# Shaping a nanobody against the HigA antidote protein

The binder covers a mostly helical surface of the bacterial HigA family addiction module antidote protein, where hydrophobic side chains lie beside acidic ones and loops border the site.

Target sequence: MELRERKPIHPGEVLSEDVLAELNMSGRQLADVLKVSPNRISEILRGRRAITADTALRLSRWLGTSPDFWLNLQQMYDLEVARMRAEETIEREVIPRVEAA

Starting nanobody (VHH): QVQLVESGGALVQPGGSLRLSCAASGFIFGVIVSRWYRQAPGKEREWVAGILIGGRITKYEDSVKGRFTISRDDARNTVYLQMNSLKPEDTAVYYCAKRALSLDGDTETYWGQGTQVTVSS

The two are predicted to dock like this:
């Protein structure tokens, strides 16, 4: 594991450790505020469920963020996980296109 | 290297007002929380105020509630601390800090060098 010592940060970790911790809120309180099931929130906070567009819109309404902030975090997480899982294979199997002289 | 730079500190009489600014020297991706701290001579640094991403949620230390207001201007990438009804007890070096995601998948805290606020007659 030459390039990374830690797994990528799931958006749920940001939500748990930076937002909820700052507010001294539980995941259940967040679910109530966002009007979604507690299970959806629990799985997001544990890194087991992606932040979808619906969740991003609800978070953005509540916090005043752009929905793009949450969706971009999810995209970064997904890309980093894919690199860890498959980057060497992809580099071996897919040849970059080069322009002919 | 991105650095935070505070400004706006000054000498002011009791009851006066100041606005502190915290600007970044470059782009910081993924700022989640911005905070102001202060440190009086011989004392530990203490938290004063915080503002979450989005700007709608703010928190304040009890002794400054109602007198201080934290805010942000996303277009200028700047966080402010409006300080009203200043008291001699507010005398300190004021620091801003930003907790942000890095593109490497880590979180980082960026600190400024501080700006001096002095409240005296």
């Amino acid at each position: 594991m030459e390039l990374r010592e830690r797994k990528p940060i799931h958006p749920g970790e940001v939500l748990s450790e930076d937002v909820l911790a700052e507010l001294n809120m539980s995941g259940r309180q967040l679910a109530d505020v966002l009007k979604v099931s507690p299970n959806r929130i629990s799985e997001i906070l544990r890194g087991r469920r992606a932040i979808t567009a619906d969740t991003a819109l609800r978070l953005s309404r509540w916090l005043g963020t752009s929905p793009d902030f949450w969706l971009n975090l999810q995209q970064m997480y997904d890309l980093e996980v894919a690199r860890m899982r498959a980057e060497e294979t992809i580099e071996r199997e897919v040849i970059p296109r080069v322009e002919a002289a | 290297q991105v650095q935070l730079v505070e400004s706006g500190g000054a000498l002011v009489q009791p009851g006066g007002s100041l606005r502190l600014s915290c600007a970044a020297s470059g782009f910081i991706f993924g700022v989640i929380v911005s905070r102001w701290y202060r440190q009086a001579p011989g004392k530990e640094r203490e938290w004063v105020a915080g503002i979450l991403i989005g700007g709608r949620i703010t928190k304040y230390e009890d002794s400054v509630k109602g007198r201080f207001t934290i805010s942000r201007d996303d277009a200028r990438n700047t966080v402010y601390l409006q300080m009203n009804s200043l008291k001699p007890e507010d005398t300190a070096v004021y620091y801003c800090a930003k907790r942000a995601l890095s593109l490497d998948g880590d979180t980082e805290t960026y600190w400024g060098q501080g700006t001096q606020v002095t409240v005296s007659s």

Every structure and binding effect described here is computed, not measured. Residues are numbered sequentially along each chain, not by an antibody scheme. Each variant is built on the incumbent, the best design so far, and compared with it.

## 1. R35Y/I53N/G54W

Q: Would R35Y/I53N/G54W tighten or loosen the grip on the target?

A: Loosen it greatly, the prediction says. In the incumbent, binder R35 in CDR1 forms a salt bridge with target E22. In CDR2, I53 rests against target T65 and F69, and G54 grazes the L63–T65 stretch. The variant has no reliable pose, so lost charge pairing, lost hydrophobic contact and crowding by tryptophan are only possible causes.

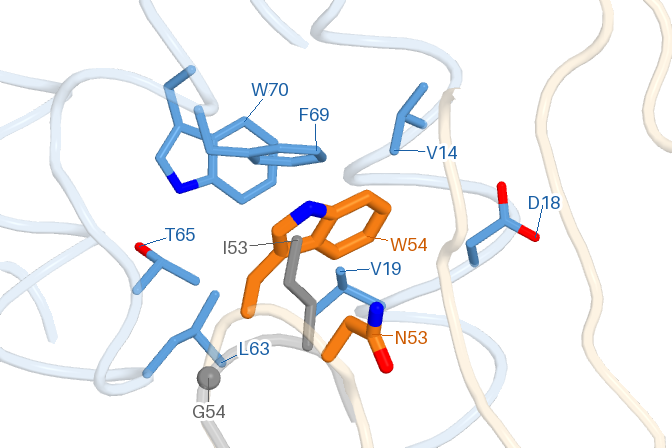
G54W and I53N laid onto the incumbent's pose, with old side chains gray, new ones orange and target residues, including L63, T65 and F69, blue. Dashes in these pictures mark polar contacts in a single prediction; some don't hold up in repeat predictions, and the text doesn't count them.

## 2. R35I/L52Y/D106N

Q: Does R35I/L52Y/D106N gain or lose affinity compared with the incumbent?

A: It loses a great deal of predicted affinity. The edits remove the charges that pair with target E22 and R6, and enlarge the CDR2 leucine lying against target E22 and L23. The variant cannot be placed with confidence, and no single edit can be blamed.

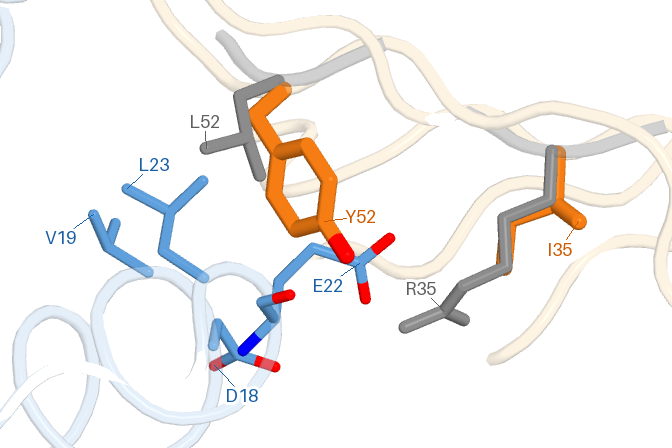
L52Y and R35I laid onto the incumbent's pose, near target D18, V19, E22 and L23.

## 3. I28L

Q: Is I28L worth pursuing for binding?

A: Not for binding, which is predicted to stay about the same. Neither side chain makes a lasting target contact from this CDR1 position.

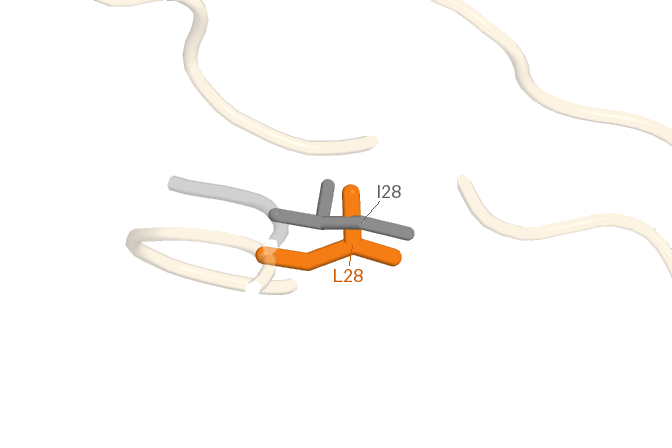
I28L, with no target residue close enough to draw.

## 4. L52Y/R99N/D106N

Q: Is L52Y/R99N/D106N favourable or unfavourable for binding?

A: Unfavourable, as computed. Binder R99 and D106 in CDR3 form salt bridges with target D18 and R6 respectively, which neutral asparagines cannot do. Tyrosine may also fit poorly beside target E22 and L23, but there is no dependable pose to confirm either explanation.

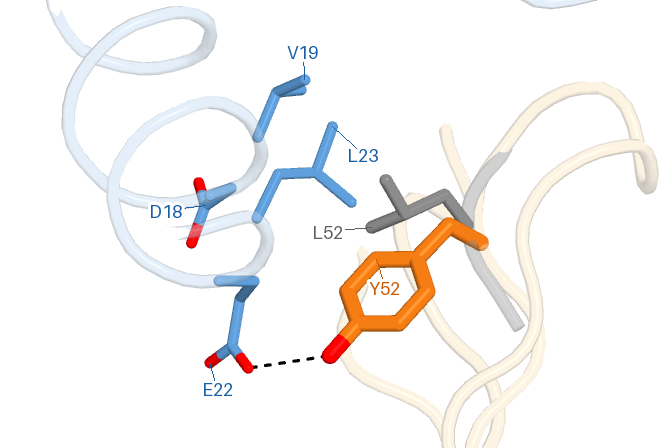
L52Y with target D18, V19, E22 and L23.

## 5. D106E

Q: Is D106E predicted to strengthen or weaken binding?

A: Neither; predicted binding holds roughly steady. The longer glutamate gives up the salt bridge to target R6 and only brushes R6 and I9, suggesting that this bridge contributes little.

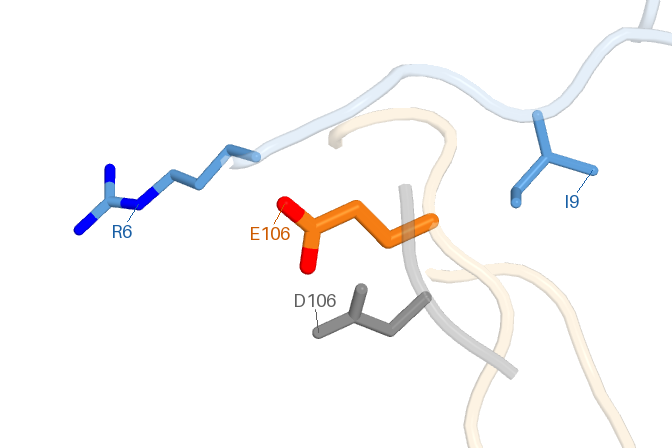
D106E with target R6 and I9.

## 6. G54L/K59R/D106E

Q: Would G54L/K59R/D106E tighten or loosen the grip?

A: It is expected to loosen it sharply. In the incumbent, binder K59 hydrogen-bonds to the backbone of target E22, and G54 lies close to target L63–T65. Since D106E alone is neutral, suspicion falls on the two bulkier CDR2 residues, though the variant's contacts cannot be established.

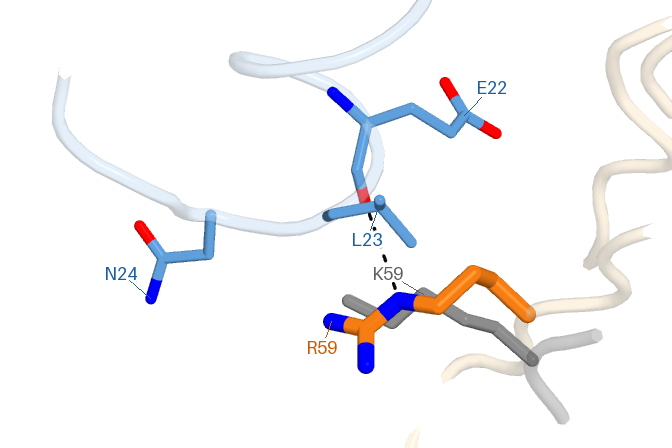
K59R with target E22, L23 and N24.

## 7. G105N

Q: Does G105N gain or lose affinity?

A: Neither; computed affinity is about conserved. The CDR3 glycine skims target I9, whereas asparagine leans on target M76 and hydrogen-bonds to its backbone. Binder F29 meanwhile loses its own contact with M76, so gain and loss may cancel.

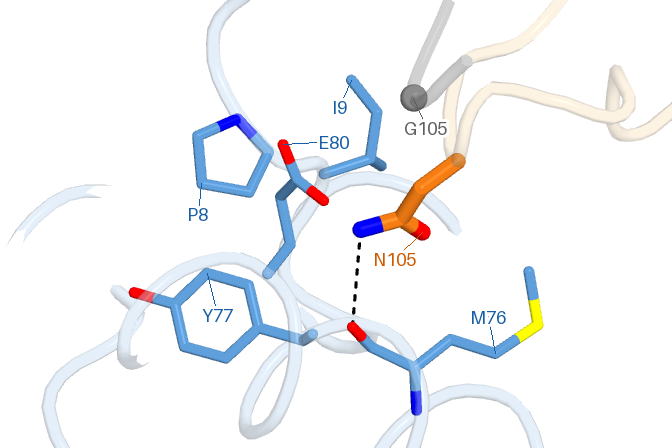
G105N with target P8, I9, M76, Y77 and E80.

## 8. T107Y

Q: Is T107Y worth pursuing for binding?

A: Yes, it is predicted to bind far better, and it becomes the incumbent. The CDR3 threonine hardly reaches target I9. Tyrosine lays its ring against target I9 and V14 and hydrogen-bonds to D18, a plausible match for a hydrophobic patch with an acidic edge. Elsewhere, binder F29 gains contact with target F69, N72 and L73, while binder I57 leaves target W62.

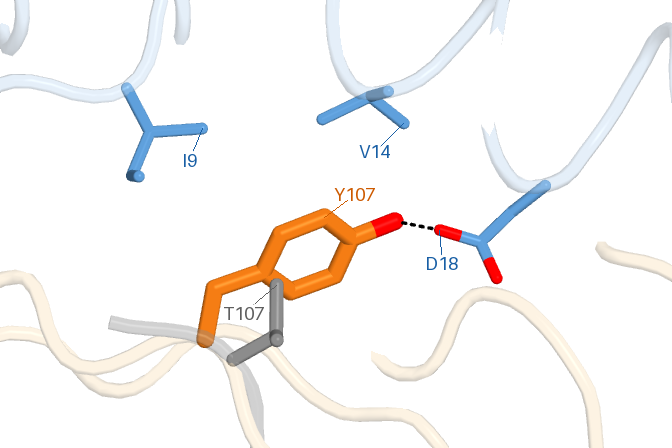
T107Y with target I9, V14 and D18.

## 9. L52N/R56S/R99K

Q: Is L52N/R56S/R99K favourable or unfavourable?

A: Strongly unfavourable in the prediction. Asparagine gives up binder L52's packing against target V19, E22 and L23. Serine loses binder R56's hydrogen bonds to the backbone of target R61 and W62, and most of its contact with L63 and G64. Lysine keeps the salt bridge to target D18 but not the one to E17. All three losses could contribute.

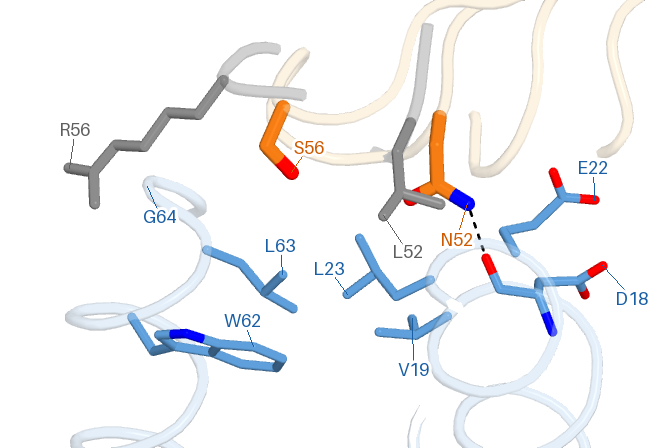
L52N and R56S with target residues including V19, E22, L23, W62 and L63.

## 10. G55W

Q: Is G55W predicted to strengthen or weaken binding?

A: Predicted to weaken it severely. The CDR2 glycine lightly touches target L63, while tryptophan finds no stable partner. Its neighbour, binder R56, loses its hydrogen bond to target R61 and its packing against L63 and G64. The loop probably needs glycine's small size or flexibility to position R56.

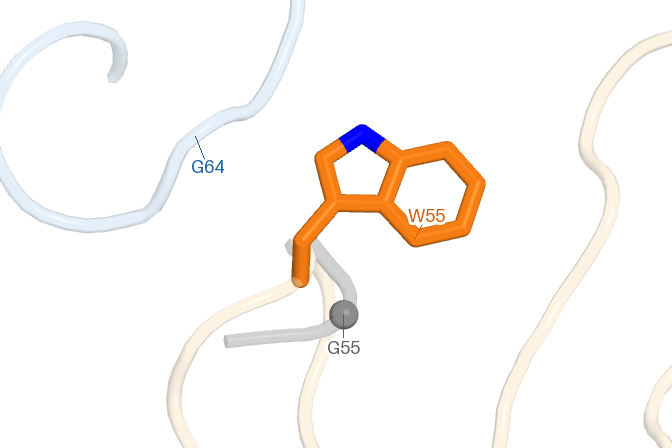
G55W with target G64.

## 11. L101V

Q: Would L101V tighten or loosen the grip?

A: Neither, likely, going by the prediction. The CDR3 leucine sits against target I9, L73 and M76, which the shorter valine only grazes. New contacts, binder V33 with target D18 and binder Y107 with target E13, may compensate. The incumbent keeps leucine.

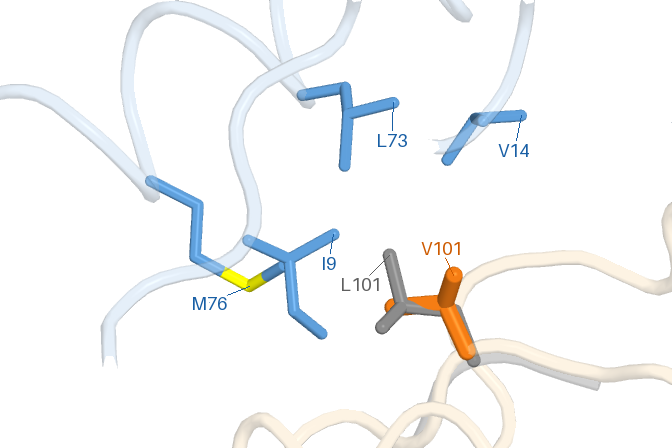
L101V with target I9, V14, L73 and M76.

## 12. I32M/L52R/Y107F

Q: Does I32M/L52R/Y107F gain or lose affinity?

A: Its modelled affinity falls steeply. Methionine replaces a CDR1 isoleucine seated on target V14, D18 and F69. Arginine brings charge to a position beside target V19 and L23, and phenylalanine lacks the hydroxyl for bonding to target D18. Without a trustworthy pose, it is unclear which matters most.

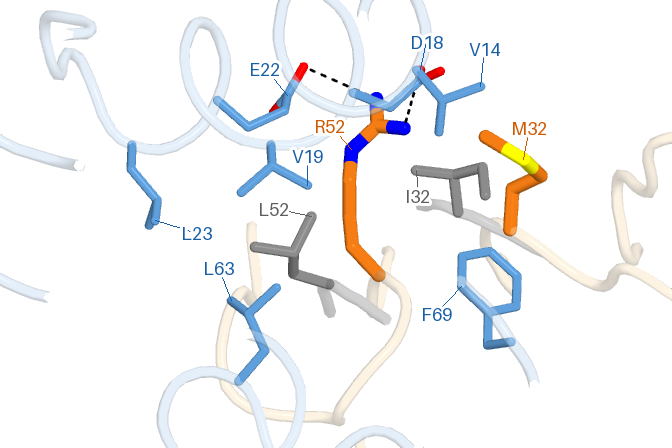
L52R and I32M with target residues including V14, D18, V19, L23 and F69.

## 13. F29I

Q: Is F29I worth pursuing for binding?

A: No, it is predicted to bind worse. Binder F29 in CDR1 spans target F69, N72, L73 and M76, while isoleucine reaches only M76. Binder L101 also loses contact with that methionine. Hydrophobicity alone seems insufficient here without the ring's reach and flat face.

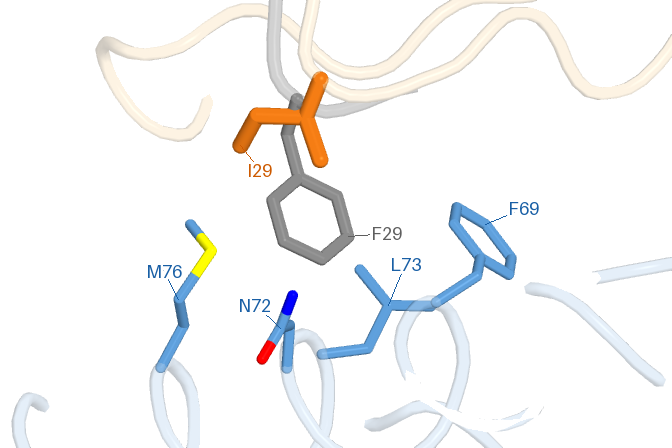
F29I with target F69, N72, L73 and M76.

## 14. F29L/R56N/D104P

Q: Is F29L/R56N/D104P favourable or unfavourable?

A: Unfavourable, as modelled. Leucine at binder position 29 likewise keeps only target M76, and asparagine loses binder R56's bonds to the target backbone. In CDR3, proline meets M76 where aspartate has no steady partner, apparently too little to compensate.

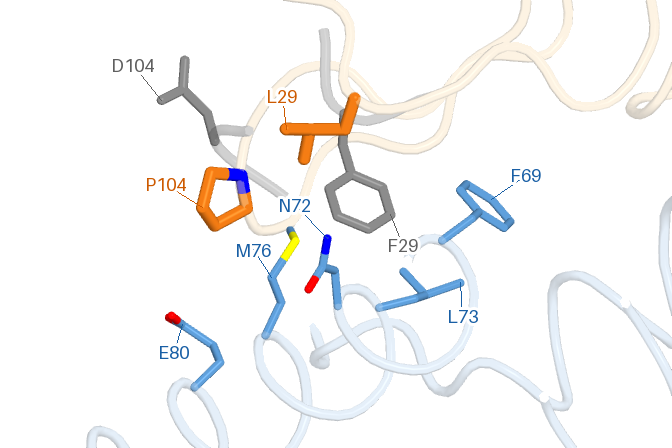
F29L and D104P with target F69, N72, L73, M76 and E80.

## 15. V33I/L101F/D106W

Q: Is V33I/L101F/D106W predicted to strengthen or weaken binding?

A: Predicted to strengthen it, and all three edits join T107Y in the incumbent. Isoleucine in CDR1 settles against target D18 and E22, which valine scarcely reaches. Phenylalanine keeps target I9, L73 and M76 and adds V14. Binder D106 has no steady contact in the T107Y design, whereas tryptophan lies along target R4, E5 and R6. Binder G105 also gains a backbone hydrogen bond to R6. Fuller packing probably explains the gain, but no edit can be credited alone.

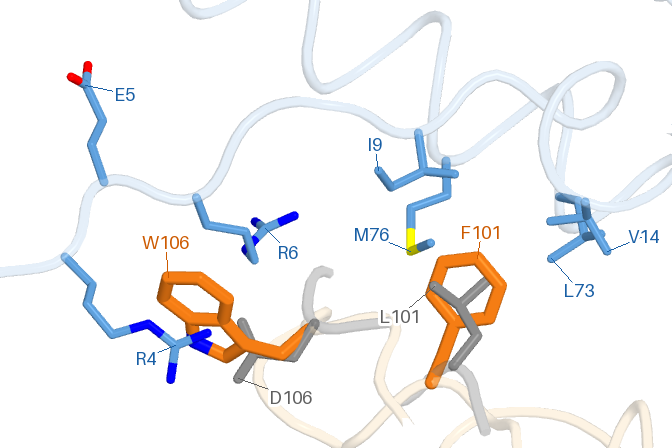
L101F and D106W with target R4, E5, R6, I9, V14, L73 and M76.

## 16. F29S/R56N/W106R

Q: Would F29S/R56N/W106R tighten or loosen the grip?

A: Loosen it, according to the prediction. Serine lets go of the target's F69–M76 helix, asparagine forfeits the bonds to target R61 and W62, and arginine finds no hold on target R4–R6. Binder F101 also slips off target V14. The cost may be shared among these sites.

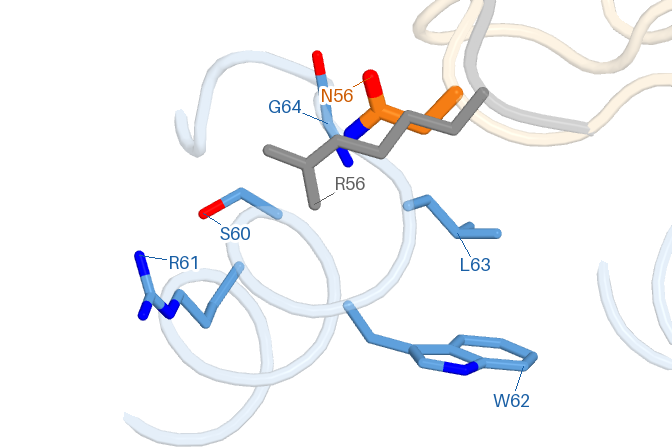
R56N with target S60, R61, W62, L63 and G64.

## 17. I32L/R56N/W106R

Q: Does I32L/R56N/W106R gain or lose affinity?

A: It suffers a large predicted loss. Leucine keeps target F69 but trades V14 for D18, and asparagine again loses the backbone bonds. Binder R106 sits near target R6, where like charges may repel, and binder G105's hydrogen bond to R6 disappears. The effects cannot be separated.

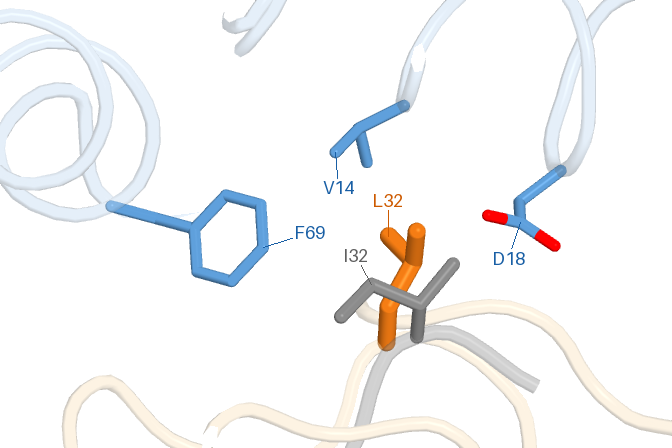
I32L with target V14, D18 and F69.

## What this target wants from a binder

The best design carries V33I/L101F/D106W/T107Y and is predicted to bind far better than the starting nanobody, with a confidently modelled interface.

Final sequence: QVQLVESGGALVQPGGSLRLSCAASGFIFGVIISRWYRQAPGKEREWVAGILIGGRITKYEDSVKGRFTISRDDARNTVYLQMNSLKPEDTAVYYCAKRAFSLDGWYETYWGQGTQVTVSS

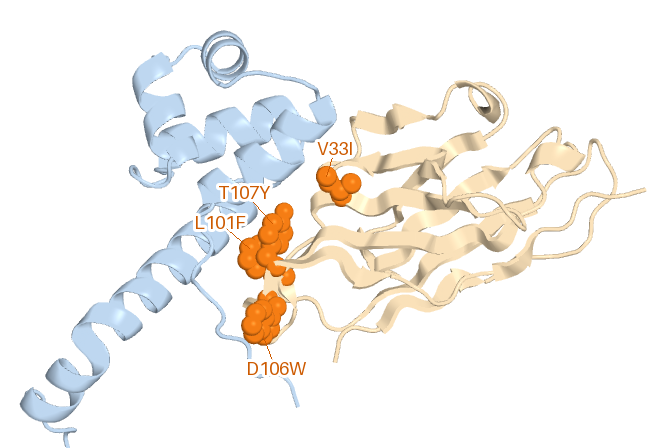
The final complex, with the target pale blue, the binder pale orange and side chains that differ from the start as orange spheres.

The predictions favour aromatic rings on the target's hydrophobic patches. Single edits give the clearest support to binder Y107, which covers target I9 and V14 while bonding to D18, and binder F29, which spans the target's F69–M76 helix. Binder I33, F101 and W106 help as a group.

The favoured design also keeps positive binder R35 and R99 opposite target E22 and D18, long R56 and K59 side chains bonding to the target backbone, and aliphatic residues at binder positions 32, 52 and 53. This evidence is less direct, since these positions change only in combination.

The predictions argue against bulk at binder G55 and against losing the ring at position 29. More tentatively, they disfavour enlarging G54, shortening R56, replacing L52 with polar or larger residues, and placing a positive charge beside target R6.